A lone tryptophan sits in a loop of the binding site on our target, a (2Fe-2S)-binding protein from Sphingomonadaceae. The rest of the site combines largely hydrophobic strands with loops that carry acidic side chains.

The target sequence: MSDFSFTPVLPLADLAEGTAVPVAPRGEAVLLCMDEGVVYAIENRCSHLSESLASGKIKWGCIACPIHGARFDLATGEALSGPAKKTIRSFAVRIRDGMIEIASNI

The starting design, a 77-residue minibinder: QEELEIDGLRIEARLRRLKSGKLVVRAVIILPSGRRLTAVFVEENGEIIIAGFNSPEAEEYARRYKRRILEELKRRQ

The predicted pose of the binder on its target:
């Protein structure tokens, strides 16, 4: 694991349970998700047709693409079911001083 | 969901095996005070990576206990 710095992207208070918030650190499309108290960060692009995942349903550690229902594991970005086959990128997360931060280089 | 005890800490955990063979664990470590520290970690190729948590303290406990939690969950498979 490299010694890359984390970038603050959203106040933790702005991410509600069961929701997803898009952020764009340095122009990269990232989605912050809260599920069962845990914050995740994944690429905000379904690997099926490059759709945004921001309105996807979050349940049981997964998010479902709103268009064709491709499901992705939030911890790994792995495609679990539906038409998507490729893993999407996941990002390391930390919480510092009430801010969600993501690593720029995972 | 499994209930574990490690070093006097009560731990509620569940394990999910992905088609890739990766293991994803969600663990709630319950401190003697009753505080609940939640973390998610992933085993891939023998390496355990913390994928998420609900606080900096949860990250600290997860780093300390992740392998022991995973090994106990595997024994219960």
């Amino acid at each position: 694991m490299s010694d890359f710095s984390f970038t603050p992207v959203l106040p933790l208070a702005d991410l509600a349970e069961g929701t997803a918030v898009p952020v764009a650190p340095r122009g990269e499309a990232v989605l912050l998700c809260m599920d069962e108290g845990v914050v995740y960060a994944i690429e905000n692009r379904c690997s099926h047709l490059s759709e945004s995942l921001a309105s996807g349903k979050i349940k049981w550690g997964c998010i479902a693409c709103p268009i064709h229902g491709a499901r992705f594991d939030l911890a790994t970005g792995e495609a679990l079911s539906g038409p998507a086959k490729k893993t999407i990128r996941s990002f390391a997360v930390r919480i510092r001083d009430g801010m969600i931060e993501i690593a720029s280089n995972i | 969901q499994e209930e574990l005890e490690i070093d006097g800490l009560r731990i509620e955990a569940r394990l999910r095996r992905l088609k890739s063979g990766k293991l994803v664990v969600r663990a709630v470590i319950i401190l003697p005070s009753g505080r609940r520290l939640t973390a998610v970690f992933v085993e891939e190729n023998g390496e355990i990576i913390i994928a998420g948590f609900n606080s900096p303290e949860a990250e600290e406990y997860a780093r300390r206990y992740k392998r022991r939690i995973l090994e106990e969950l595997k024994r219960r498979q």

Every structure and outcome here comes from a model, and none has been checked at the bench. The binder lays its sheet against the target, with its R14 and R26 pairing with target E36 and its R16 with target D73. Each round mutates the incumbent, the best binder design so far.

Round 1 is L18V/S55M. Binder L18, on strand 2, rests against target D73, T76 and E78, while loop residue S55 grazes target I95. The pair is predicted to weaken binding and is dropped. Valine reaches only E78 and methionine finds no lasting partner, so the shorter side chain at 18 is the likelier cause.

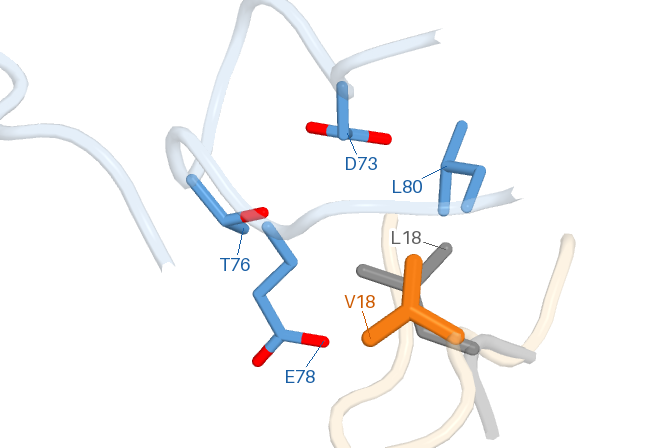
L18V beside target D73, T76, E78 and L80, with the old side chain gray, the new one orange and target residues blue. These views use one predicted model apiece and draw its polar contacts as dashes; only those that persist from model to model count as bonds in the text.

In round 2, S20N/K22D/F53M changes a loop serine hydrogen-bonded to target E78, a strand 3 lysine lying on target T76, and a strand 5 phenylalanine against target V93 and R94. By the model, this variant is far less likely to bind. It cannot be placed with confidence, so blame is hard to assign, though an aspartate near an acidic loop could be repelled.

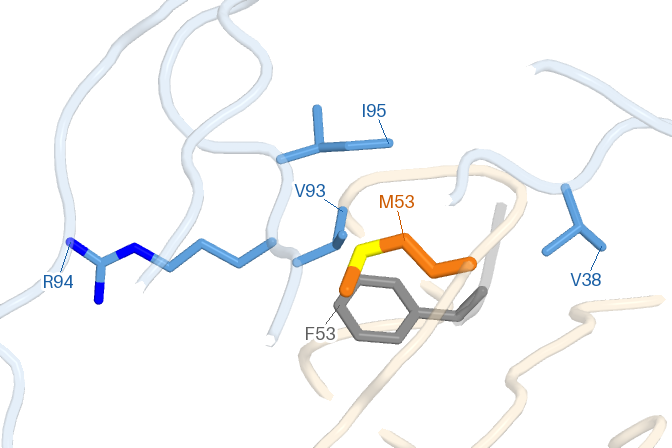
F53M with target V38, V93, R94 and I95.

Round 3, S20P/V24H/V40M, alters the same serine and two sheet valines: V24 brushes target D73, A75 and T76, and V40 sits on target V38 and Y40. The set is predicted to destabilize the complex severely. No reliable arrangement emerges. Proline has neither serine's hydroxyl nor its backbone NH, and the larger sheet residues may crowd the interface.

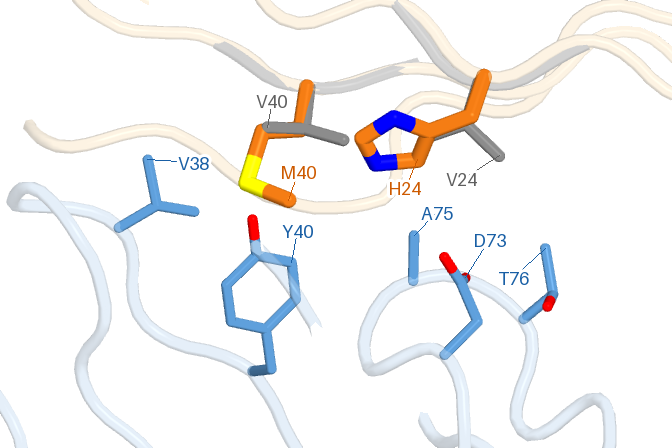
V40M and V24H laid onto the earlier design's pose, with target V38, Y40, D73, A75 and T76.

A51P/R63N follows in round 4. Binder A51, on strand 5, touches target A75, and helix residue R63 has no regular partner. Predicted binding is essentially unchanged, and the incumbent stays. Proline still meets A75. Binder E59 gains a salt bridge to target R96, perhaps offsetting contacts lost with target T76 and R94.

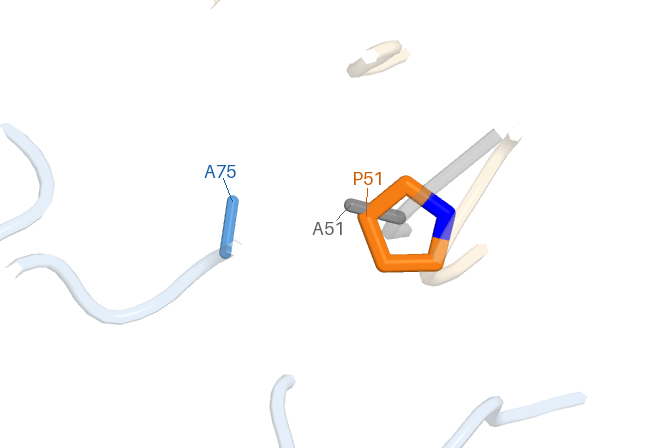
A51P next to target A75.

Round 5 applies P56Q/E59Q to the helix, where P56 leans on target I95 and E59 makes no persistent contact. The model finds the variant about as likely to bind, and it is not kept. Neither glutamine engages the target, suggesting that the proline's contact matters little here.

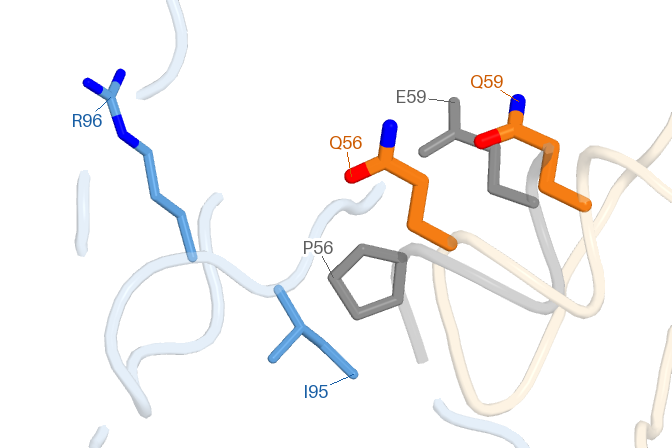
P56Q and E59Q with target I95 and R96.

In round 6, K22S/V42A shortens two sheet residues that both lie against target T76. This is predicted to destabilize the complex. Serine only skims target E78, alanine hardly reaches T76, and binder L18 trades T76 for target L80. Uncovering the threonine probably explains the loss.

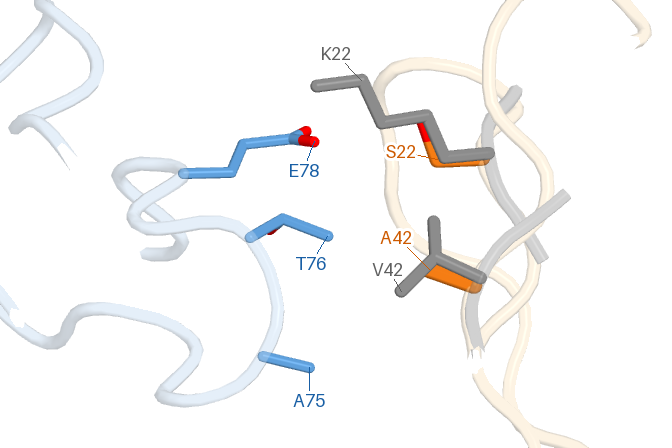
V42A and K22S with target A75, T76 and E78.

Round 7 is R16N/S20N/E59V. Binder R16 pairs with target D73 and hydrogen-bonds to the backbone of the target's tryptophan, W60; S20 holds target E78, and E59 is free. Predicted binding weakens sharply. The model settles on no dependable pose, plausibly because asparagine lacks arginine's reach and charge, though the serine is gone too.

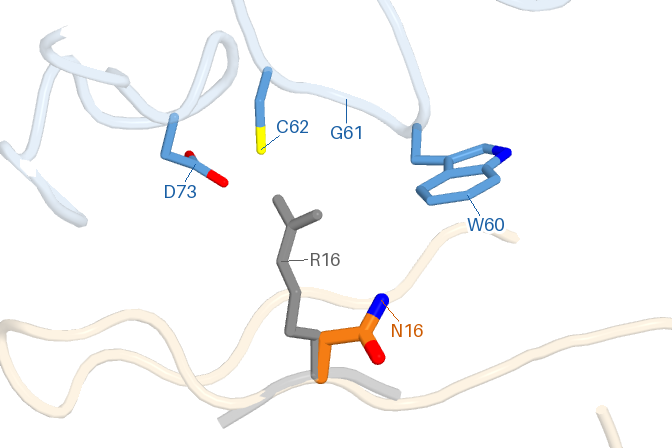
R16N laid onto the earlier design's pose, with target W60, G61, C62 and D73.

Round 8 brings L37V/I49E/F53L. Of these sheet residues only F53 steadily contacts the target, at V93 and R94. The mutations are predicted to strengthen binding greatly, and all three enter the incumbent. Binder L53 keeps the R94 contact and forms a main-chain hydrogen bond with target V39, while E49 grazes target M1 and A92 and V37 stays clear. Elsewhere, the binder's K19 backbone bonds to target E78 and its E59 pairs with target R96. The smaller leucine may let the strand seat better, but its effect is not isolated.

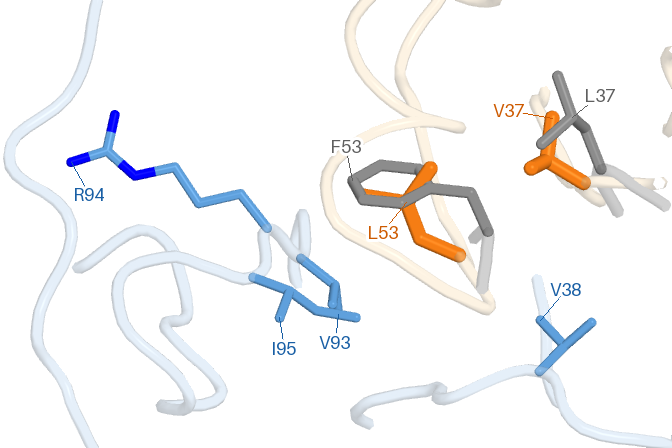
F53L and L37V with target V38, V93, R94 and I95.

K22Y/S55V, in round 9, replaces the lysine on target T76 and the serine just touching target I95. The variant is much less likely to bind, by the model. Both new residues keep the old contacts, which leaves the result unexplained.

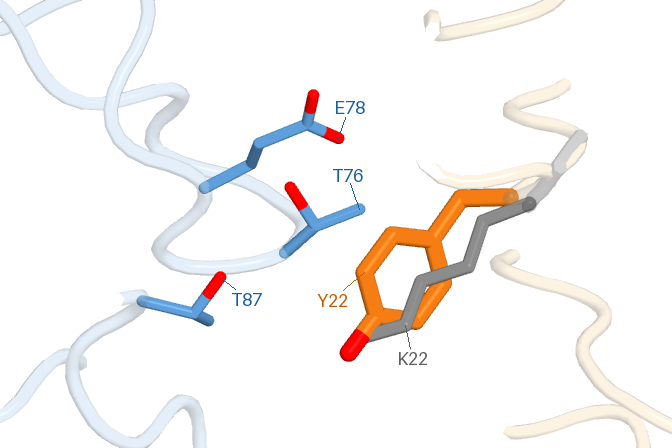
K22Y with target T76, E78 and T87.

Round 10 tries S20A/E47F/L53R. Binder S20 bonds to target E78, E47 has no lasting contact, and L53 engages target V39 and R94. A large destabilization of the complex is predicted, and the binder's placement becomes uncertain. Alanine lacks the hydroxyl, and an arginine beside target R94 may be repelled.

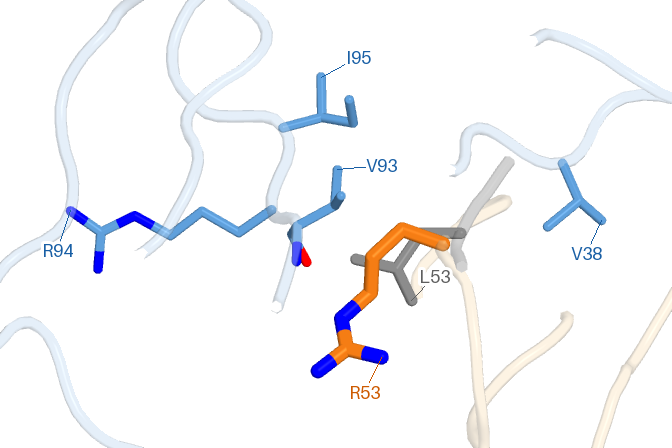
L53R with target V38, V93, R94 and I95.

In round 11, E44K/A51M changes an unengaged strand 4 glutamate and the alanine on target A75. The pair is predicted to stabilize the complex and is carried forward. Methionine extends across target A75, S90, F91 and A92, and binder L53 now meets target V93. The lysine finds no partner, so the added packing is the likelier reason, although the charge change could contribute.

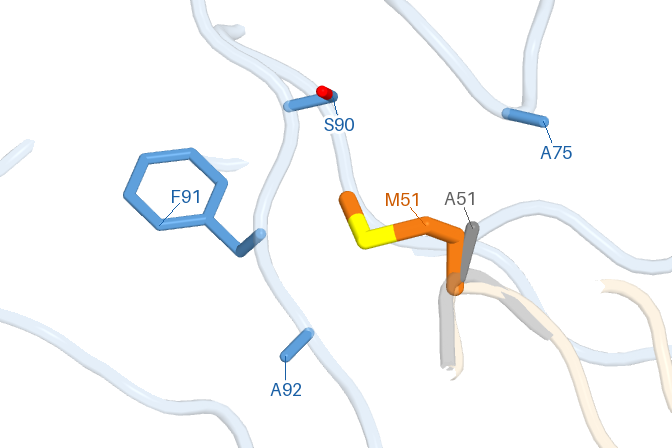
A51M with target A75, S90, F91 and A92.

Round 12 is A39F/N54Y. Binder A39, on strand 4, has no steady partner, and loop residue N54 lightly touches target G37, V38 and I95. By the model, this design is more likely to bind, and it becomes the incumbent. Tyrosine lies against target L12, M34 and G37, while phenylalanine stays off the target. Binder R14 and R26 regain contacts with target E36, though a main-chain bond between binder I50 and target V93 is lost. Covering a hydrophobic patch with the tyrosine ring is a plausible source of the gain.

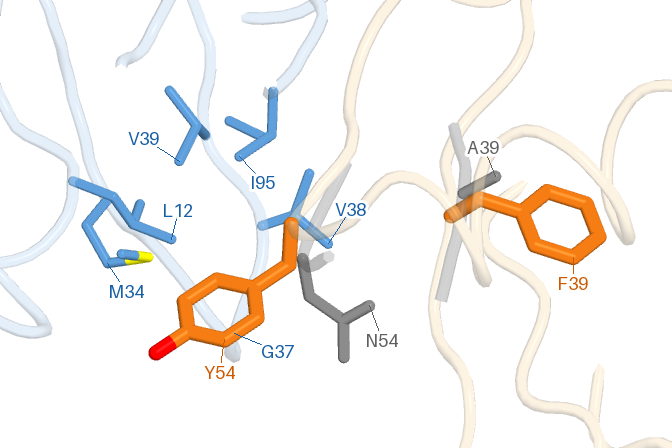
N54Y and A39F with target L12, M34, G37, V38, V39 and I95.

R16Y/M51F, in round 13, swaps the arginine paired with target D73 and the methionine spanning target A75 and S90 to A92. It is predicted to weaken binding drastically. With no trustworthy pose to inspect, either the missing charge or a rigid ring in place of flexible methionine could be responsible.

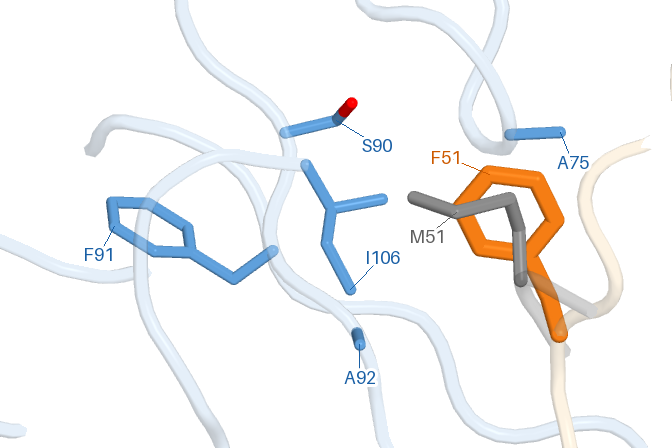
M51F with target A75, S90, F91, A92 and I106.

Round 14 puts E49L/L53V on strand 5, where E49 grazes target A92 and L53 bonds to target V39 and rests on target V93. The modelled complex is strongly destabilized. Binder L49 is unengaged and V53 leans on target R94, while the backbones of V53 and M51 now bond to target V93. Contacts with target V38 and A75 are lost, as though the sheet has slipped.

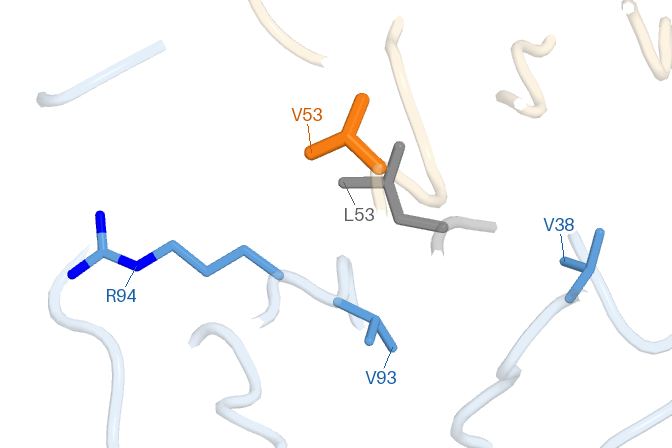
L53V with target V38, V93 and R94.

In round 15, V40L/R63Q changes the valine on target V38 and Y40 and an arginine close to the like-charged target R96. Binding is predicted to be much weaker. Glutamine removes the charge conflict, and binder Y54 adds contacts with target V38 and V39. However, leucine holds only Y40, and binder T38, V42 and M51 all lose packing, so the extra bulk may prop the sheet away.

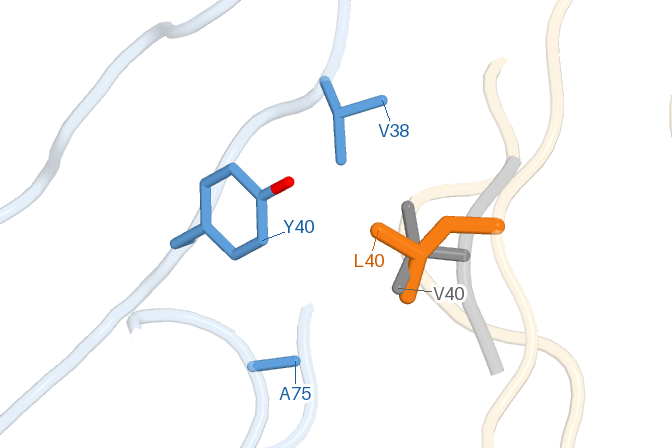
V40L with target V38, Y40 and A75.

Round 16 is K19A/K22R/E59R. Binder K19 bonds through its backbone to target E78, K22 covers target T76, and E59 pairs with target R96. The model makes this variant far less likely to bind. Positions 19 and 22 keep their contacts, but the salt bridge disappears, making the charge reversal the main suspect. The binder also gains contacts at target W60 and I95 and sheds some at E36, Y40 and A75.

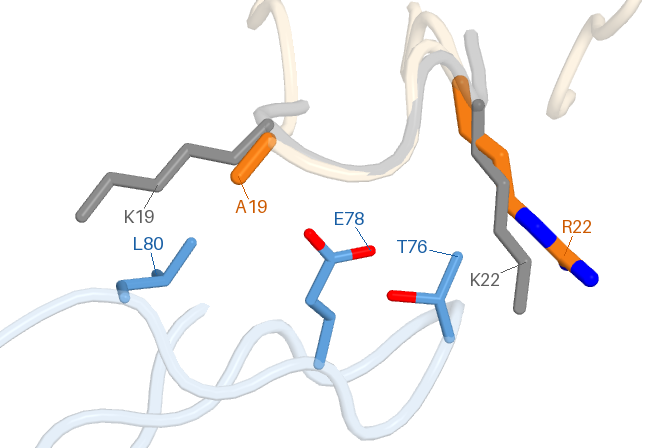
K22R and K19A with target T76, E78 and L80.

K22S/T38W/I50L, in round 17, changes the lysine on target T76, a strand 4 threonine on target V38, and an isoleucine brushing target A92. These mutations are predicted to destabilize the complex greatly. Leucine behaves as before, but tryptophan finds no stable contact. Binder S22 and K44 engage target E78 as S20 loses its backbone bond there. Binder R26 shifts its packing from target E36 to V38, and binder V40 leaves target Y40. The bulky tryptophan may displace the sheet, with the shortened residue 22 contributing.

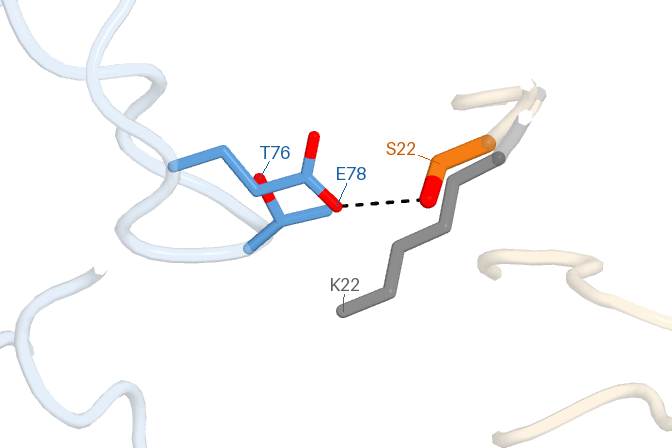
K22S with target T76 and E78.

The best design is therefore the round 12 incumbent, carrying L37V/A39F/E44K/I49E/A51M/F53L/N54Y, and it is predicted to bind far more strongly than the start, with a confidently modelled interface.

Its sequence: QEELEIDGLRIEARLRRLKSGKLVVRAVIILPSGRRVTFVFVEKNGEIEIMGLYSPEAEEYARRYKRRILEELKRRQ

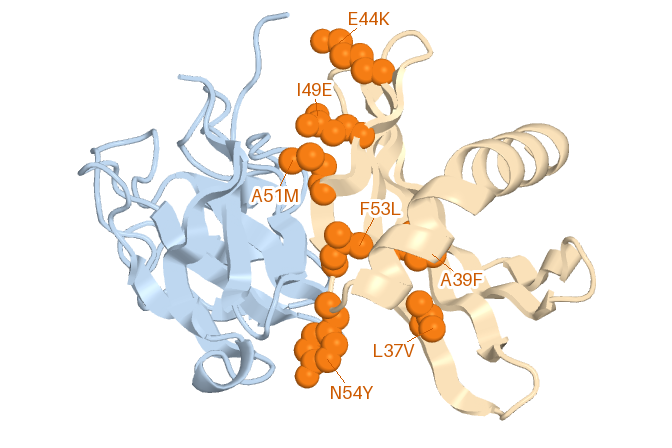
The whole final complex, with the target pale blue, the binder pale orange and side chains that differ from the start as orange spheres.

Since the mutations always come in groups, preferences at single positions are inferences. The predictions favor a closely fitted, mostly hydrophobic centre on the binder: compact T38 and V40 over target V38, flexible M51 reaching target S90 to A92, L53 with its backbone bonded to target V39, and aromatic Y54 against target L12 and M34. They also favor enough length at binder L18, K22 and V42 to cover target T76.

Around that centre, the predictions favor polar partners: arginines at binder 14, 16 and 26 for target E36 and D73, serine at 20 for target E78, and, once the salt bridge has formed, glutamate at 59 for target R96. They disfavor designs that replace binder R16 or S20, enlarge 38 or 40, shorten 18, 22 or 42, or put positive charge at 53 or 59.